# Reading a minibinder interface on an HNH endonuclease motif protein

## The target surface

The binder covers a surface of helices and loops where aromatic and aliphatic side chains lie among charged ones. The target is an HNH endonuclease signature motif containing protein from Bacillaceae, possibly a single domain of it, and the binder has 93 residues and four helices.

Target sequence: MKFYQLKRKKKKHKISEVERDRCKSYFYYGCAYCGLSEIDHFKVNNQKLHLDHVDPSGANDLSNNVPACKSCNSSKGTNSLYSWYLNKSFYRLERYDLLLKWLNEDYKIALE

Starting binder: QKLTPSEINALLPYVDYQYARAQGDTETADKIAKVNPEVYNNYSLEKLRLLRAEYERKKADIEADTSLLPAIKARQVAAVELIISQLDAVIAQ

Co-folded model of the target and the binder:
Amino acid sequence: MKFYQLKRKKKKHKISEVERDRCKSYFYYGCAYCGLSEIDHFKVNNQKLHLDHVDPSGANDLSNNVPACKSCNSSKGTNSLYSWYLNKSFYRLERYDLLLKWLNEDYKIALE
Amino acid sequence: QKLTPSEINALLPYVDYQYARAQGDTETADKIAKVNPEVYNNYSLEKLRLLRAEYERKKADIEADTSLLPAIKARQVAAVELIISQLDAVIAQ
Repeated sequence: MKFYQLKRKKKKHKISEVERDRCKSYFYYGCAYCGLSEIDHFKVNNQKLHLDHVDPSGANDLSNNVPACKSCNSSKGTNSLYSWYLNKSFYRLERYDLLLKWLNEDYKIALE
Repeated sequence: QKLTPSEINALLPYVDYQYARAQGDTETADKIAKVNPEVYNNYSLEKLRLLRAEYERKKADIEADTSLLPAIKARQVAAVELIISQLDAVIAQ
């Protein structure tokens, strides 16, 4: 494969399947924000959870990606994590702490 | 005796609200109450202890799960321990 073809394939996602699974495992195989399990998300949306950017203009790696349900991703849009999340009825101090730990440091556990 | 999922969902914002107040974090407490008016309900100490028991069971399940990467298991246990610690603080008040 030519160098430019490798670079074009890398444009999709730089997160391996192993790293993706570790990320989901860290968040209990549920939405990092509301806790909706991937199993229940699939029943409602016919889709697995996807890793979504926390900061839409931020890094394209695990340090800026968490599993999110379709509803939370749409609702959050481009809003900052703190201002958006604190106003949600499903807000949890424990989940917010886990999110901050992942974004600042714990994503490194999931790296290959 | 077990809590229903509906009871758990109502108790969790109450615990977060009470814990934020106990820490002097009135900004967080006010925001939680704005979207969760049930935090003003009277919840019995008995229900809080049942919720604590639910999280102790969750902790035990995580500890027993041999499929988890050890570092991830440790973080999951710590997260549940944080909830139990918050519950203990609220129960003590």

At the start, binder helix 4 runs across the target's Arg22 to Tyr28 and its helical residues from Glu94 to Ile109. Binder helices 1 and 2 meet the target's Leu86 to Leu93.

All structures and outcomes here are computed, with each effect inferred by comparing predicted interfaces, and none is measured. Each variant makes its substitutions in the best design so far and is compared with it.

## Around the target's Tyr26 and Ser89

What is the predicted effect of K31R+L69I+I72V on binding?

Result: Strongly negative. In helix 2, binder Arg31 keeps lysine's contact with the target's Leu86 and adds a backbone hydrogen bond, while loop residue Ile69 still meets the target's Arg22. In helix 4, binder Ile72 lies against the target's Arg22, Ser25 and Tyr26, but the shorter valine reaches only Tyr26. That loss may outweigh the new contacts, though the substitutions are not separated here.

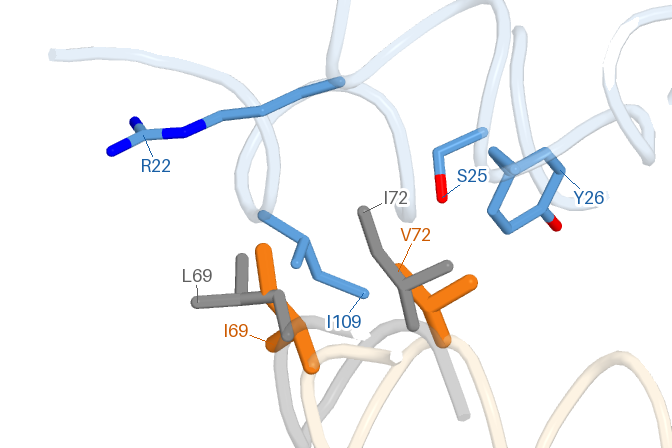
I72V and L69I beside the target's Arg22, Ser25, Tyr26 and Ile109, with old side chains gray, new ones orange and target residues blue. The close-ups each come from a single predicted structure, whose polar contacts are dashed; only those that persist from model to model count as bonds in the text.

How would predicted binding shift with L12Q+K31M+I72F?

Result: It would likely weaken greatly. The model finds no reliable placement for the binder. Binder Leu12, which rests on the target's Arg92 from helix 1, turns polar, position 31 loses its charge, and position 72 gains a bulky ring. Any of these could contribute.

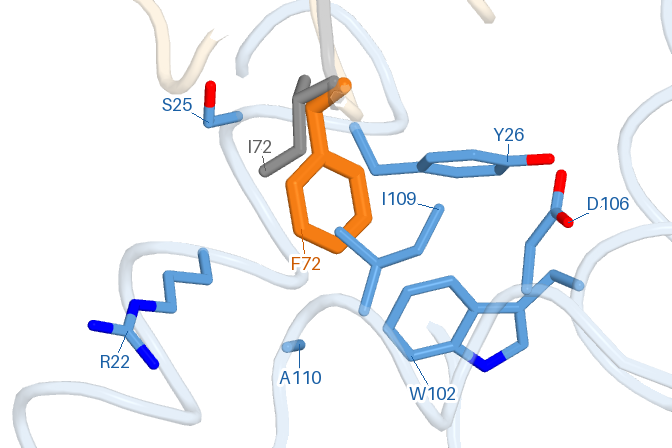
I72F laid onto the earlier pose, near the target's Arg22, Ser25, Tyr26 and Ile109.

Would the I72T variant be expected to bind better or worse?

Result: Much worse. Binder Thr72 holds no lasting contact and the pose moves, with binder Arg75 and Leu82 no longer lying against the target's Asp106 and Asp97, respectively. Threonine is smaller and more polar than isoleucine, so it probably covers the surface around the target's Tyr26 poorly.

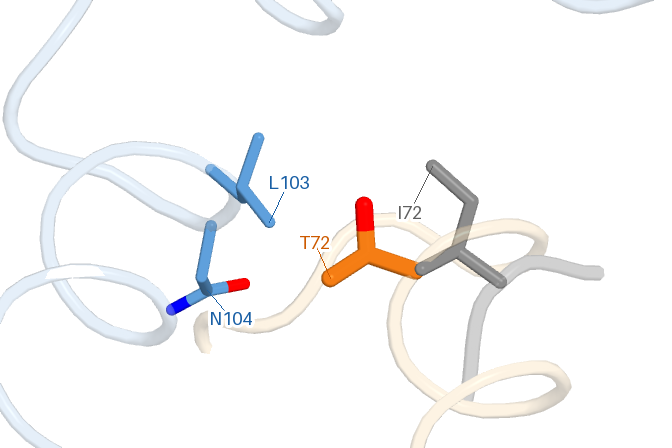
I72T with the old binder laid onto the new pose, beside the target's Leu103 and Asn104.

Is V35K a predicted improvement or a regression?

Result: A large regression. Binder Val35, in helix 2, nestles against the target's Asn87 and Ser89, whereas the lysine variant cannot be placed with confidence. A long, charged side chain may be hard to accommodate so close to this loop.

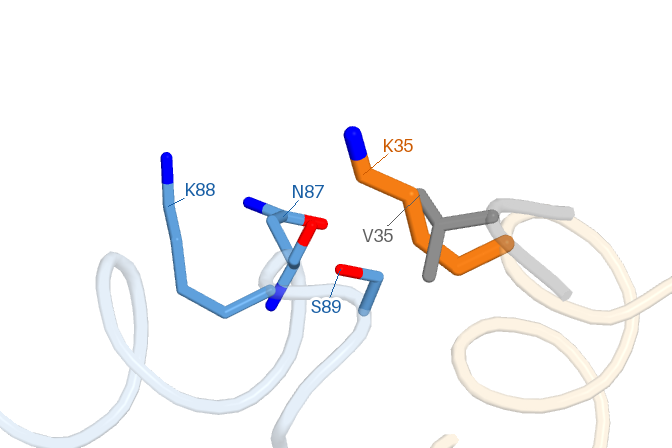
V35K beside the target's Asn87, Lys88 and Ser89.

Would Y19V+I62F+Q76H hurt the binder's modelled grip?

Result: Yes, severely. No dependable pose emerges. Binder Tyr19 (helix 1) and Ile62 (helix 3) only graze the target's Leu93 and Tyr28, respectively. Binder Gln76 (helix 4) does more, hydrogen bonding with the target's Ser25 backbone and Tyr28. Losing its flexible amide is a plausible cause, but is not tested alone.

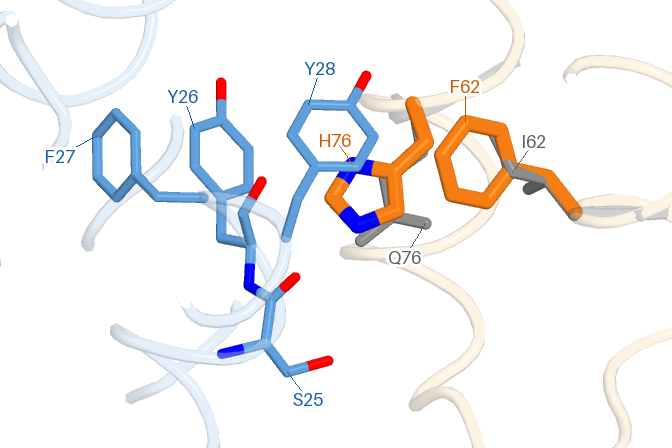
Q76H and I62F laid onto the earlier pose, near the target's Ser25, Tyr26, Phe27 and Tyr28.

## Along binder helix 4

What does I83Y do to predicted binding?

Result: The effect is positive, and this variant becomes the best design so far. Binder Tyr83 lies against the target's Glu94, as isoleucine does. Binder Tyr55, in helix 3, now hydrogen bonds to that glutamate, while binder Leu82 loses touch with the target's Asp97. The benefit may therefore be indirect, through a better meeting of hydroxyl and carboxylate nearby.

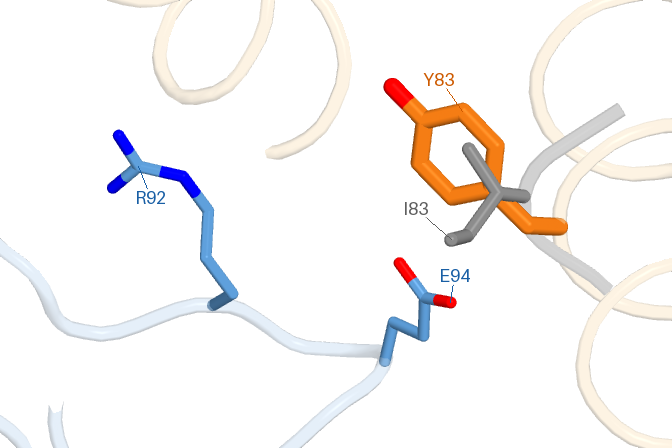
I83Y beside the target's Arg92 and Glu94.

How would binding be expected to shift if the binder took on I72V alone?

Result: It would likely weaken sharply. Binder Val72 retains the target's Ser25 and Tyr26 but loses Arg22. Valine is as nonpolar as isoleucine and just one carbon smaller, which suggests that reach matters here as well as hydrophobicity.

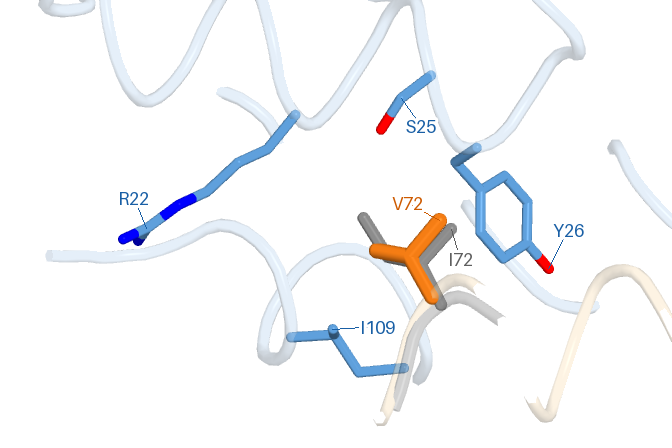
I72V beside the target's Arg22, Ser25, Tyr26 and Ile109.

Would the Y83H variant bind better or worse in the model?

Result: Far worse. Binder Tyr83 rests on the target's Glu94, but with histidine the complex has no trustworthy pose. The polar imidazole may be a poor replacement for the carbon-rich surface that both isoleucine and tyrosine offer.

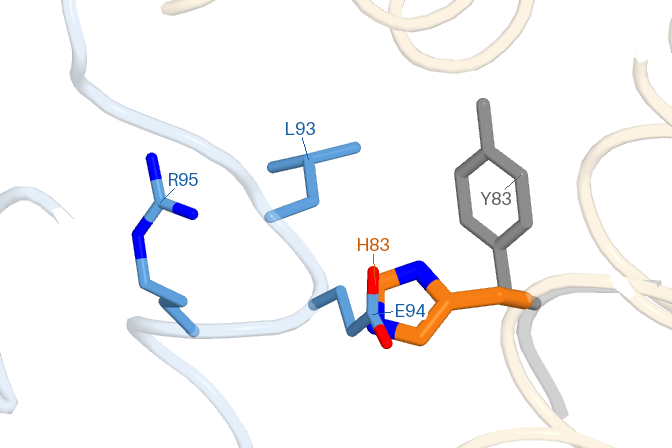
Y83H laid onto the earlier pose, near the target's Leu93, Glu94 and Arg95.

In predicted binding, is I8T+N9D+Q86R a step forward or back?

Result: A step forward, and all three substitutions are kept. Binder Gln86 has no stable contact, whereas Arg86 forms a salt bridge from helix 4 to the target's Asp97. In helix 1, position 8 remains without a steady partner and Asp9 just brushes the target's Arg92. Binder Gln76 also gains a hydrogen bond to the target's Tyr26 backbone. The new charge pair is the likeliest contributor, though it is not isolated.

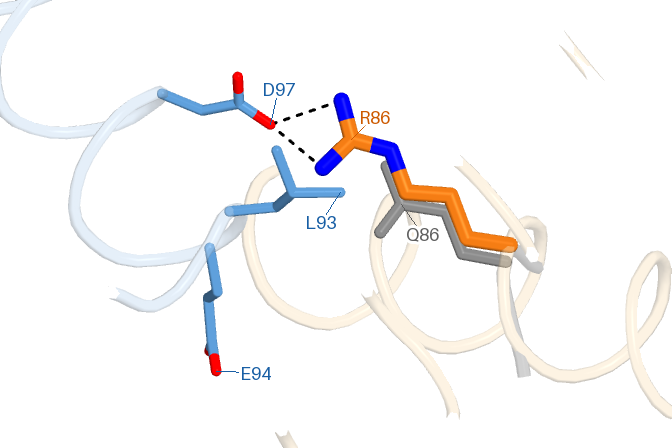
Q86R beside the target's Leu93, Glu94 and Asp97.

## Polar contacts across the interface

Would Y55L+I72K+R75K loosen the predicted hold on the target?

Result: Yes, greatly. The binder's position becomes uncertain. Leucine cannot make binder Tyr55's hydrogen bond to the target's Glu94, and Lys72 brings charge to a nonpolar contact. Binder Arg75 pairs with the target's Asp106 and lies along Tyr26 and Ile109. Lysine keeps its charge but lacks its broad, flat tip.

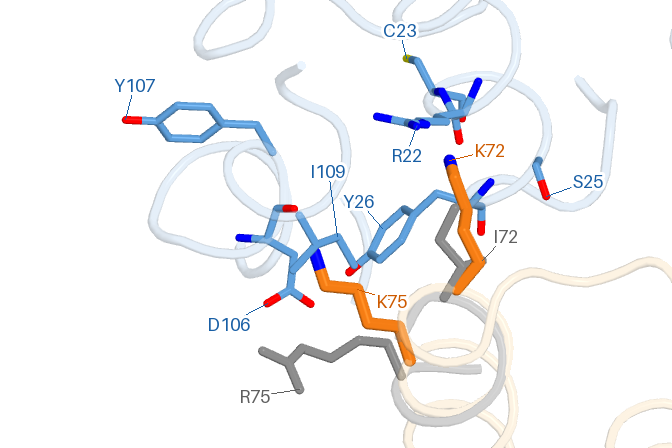
R75K and I72K laid onto the earlier pose, near the target's Arg22, Tyr26, Asp106 and Ile109.

What is the computed effect of D16H+N36L+L69F on binding?

Result: Strongly negative. No convincing pose remains. Binder Asp16, in helix 1, accepts a hydrogen bond from the target's Leu93 backbone, a geometry histidine may not match. In the binder's loops, Asn36 skims the target's Ser89 and Leu69 rests on its Arg22. Both become bulkier, so the cause is unresolved.

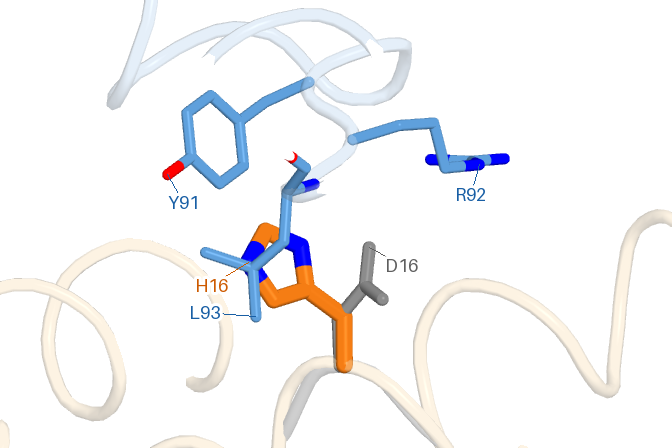
D16H laid onto the earlier pose, near the target's Tyr91, Arg92 and Leu93.

How would modelled binding change with V35L+Y55F+R86Q?

Result: It would probably fall steeply. The model cannot settle on a complex. Binder Phe55 lacks the hydroxyl that bonds to the target's Glu94, and binder Gln86 lacks the charge that pairs with its Asp97. Binder Leu35 also adds bulk beside the target's Asn87 and Ser89, and the three effects cannot be told apart.

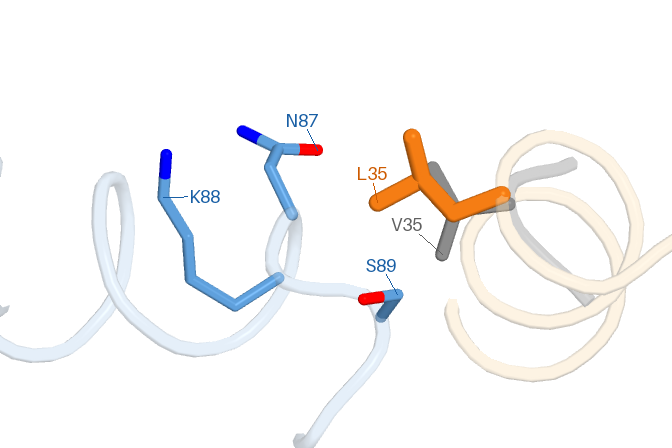
V35L beside the target's Asn87, Lys88 and Ser89.

Should the A71P+Q76E+Y83F variant bind better or worse, as predicted?

Result: Much worse. Its placement is unreliable. Proline may distort helix 4 where binder Ala71 meets the target's Ile109. Glutamate cannot donate hydrogen bonds as binder Gln76 can to the target's Ser25 and Tyr26 backbone. Binder position 83 also loses its hydroxyl beside the target's Glu94, with unknown effect.

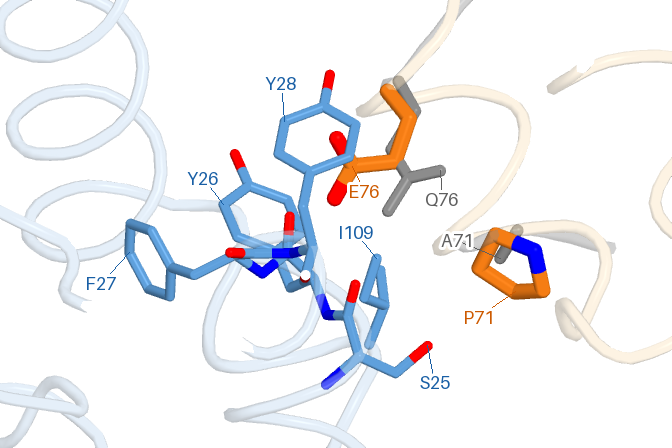
Q76E and A71P laid onto the earlier pose, near the target's Ser25, Tyr26, Tyr28 and Ile109.

## Rim and center of the interface

Is E27R expected to be an improvement or a regression?

Result: Neither; it performs on par and is not kept. Whether glutamate or arginine, binder position 27 in helix 2 only grazes the target's Tyr82. So slight a contact probably explains why reversing the charge matters little.

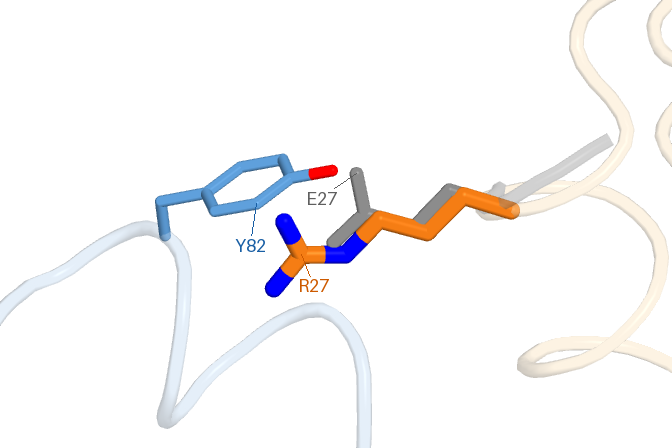
E27R beside the target's Tyr82.

Would L69T+I72V+R75I hurt the binder's predicted grip?

Result: Yes, by a wide margin. There is no credible pose. Binder Thr69 offers the target's Arg22 less nonpolar surface than leucine, and binder Ile75 cannot form a salt bridge with its Asp106. The variant also carries I72V, which is already costly alone, so the other two cannot be judged.

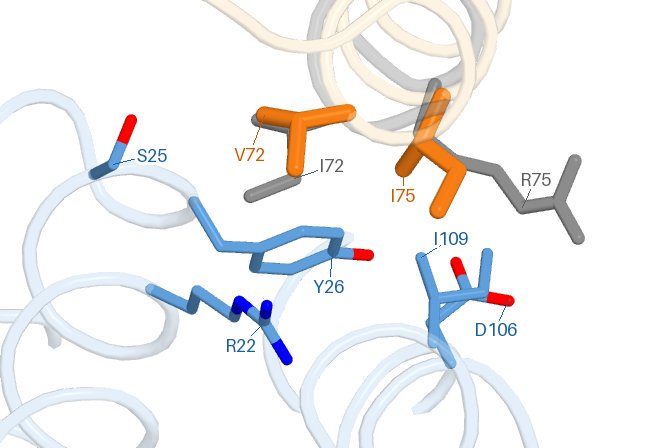
R75I and I72V beside the target's Arg22, Ser25, Tyr26, Asp106 and Ile109.

What effect is I32M+N36D+L68F predicted to have on binding?

Result: A large negative one. In helix 2, binder Met32 keeps isoleucine's contact with the target's Tyr91, and binder Asp36 skims Ser89 as asparagine does. Loop residue Phe68 meets the target's Ser25 more fully than leucine, while binder Val35 loses the target's Ser89. These small changes do not explain so large a drop.

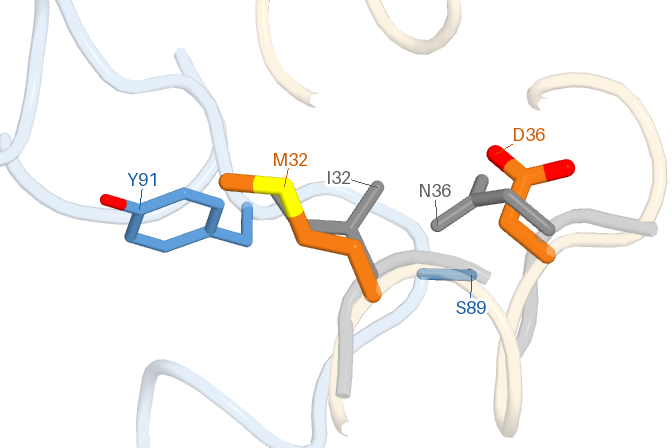
I32M and N36D beside the target's Ser89 and Tyr91.

How would predicted binding shift if the binder took on P13A+A20L+Y83V?

Result: It would probably strengthen, and the substitutions are kept. In helix 1, Leu20 reaches the target's Leu93, a nonpolar contact that alanine does not make. Binder Leu12 and position 13 ease away from the target's Arg92, while binder Asp9 forms a salt bridge with it. Binder Asn36 gains a hydrogen bond to the target's Ser89 backbone. Binder Val83 still rests on the target's Glu94, so a ring is not essential there. No single substitution can take the credit.

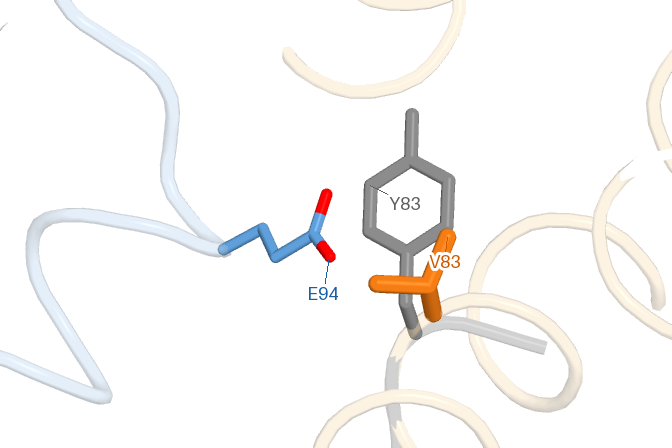
Y83V beside the target's Glu94.

## The complete interface

The best design overall carries I8T+N9D+P13A+A20L+I83V+Q86R relative to the start. It is predicted to bind far better than the starting binder, with a confidently modelled interface.

Final binder: QKLTPSETDALLAYVDYQYLRAQGDTETADKIAKVNPEVYNNYSLEKLRLLRAEYERKKADIEADTSLLPAIKARQVAAVELVISRLDAVIAQ

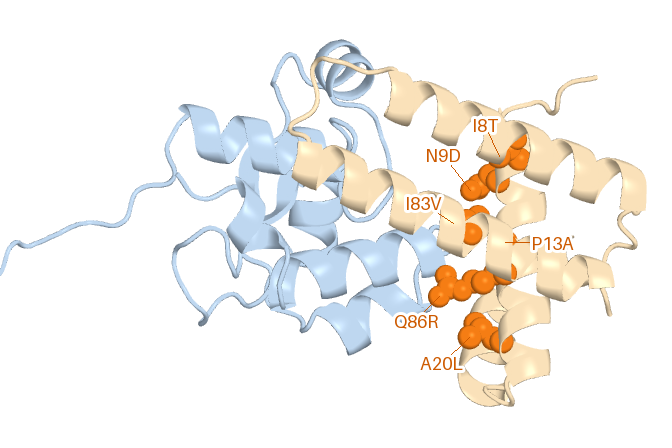
The whole final complex, with the target pale blue, the binder pale orange and side chains that differ from the start as orange spheres.

## What this target wants

The predictions favor isoleucine at binder position 72, spanning the target's Arg22 and Tyr26. Beside it, they retain binder Arg75 paired with the target's Asp106 and Gln76 bonded to its Ser25 and Tyr26 backbone, although these two are only ever changed alongside other residues.

At the acidic patch, the favored design offers the target's Glu94 a hydroxyl from binder Tyr55, a positive charge from Lys58 and nonpolar surface from position 83, where valine or tyrosine can serve. Binder Arg86 complements the target's Asp97.

Along the target's Leu86 to Leu93, the predictions favor compact Val35 and Asn36 at the target's Ser89, and Ile32 against its Tyr91. Binder Asp9 pairs with the target's Arg92, while binder Asp16 and Leu20 engage the backbone and side chain of its Leu93.

The clearest things to avoid, each predicted to be very costly alone, are valine or threonine at binder position 72, lysine at 35 and histidine at 83. Variants that strip the polar partners of the target's Glu94, Asp97 or Asp106 also fare poorly, though always with other substitutions present.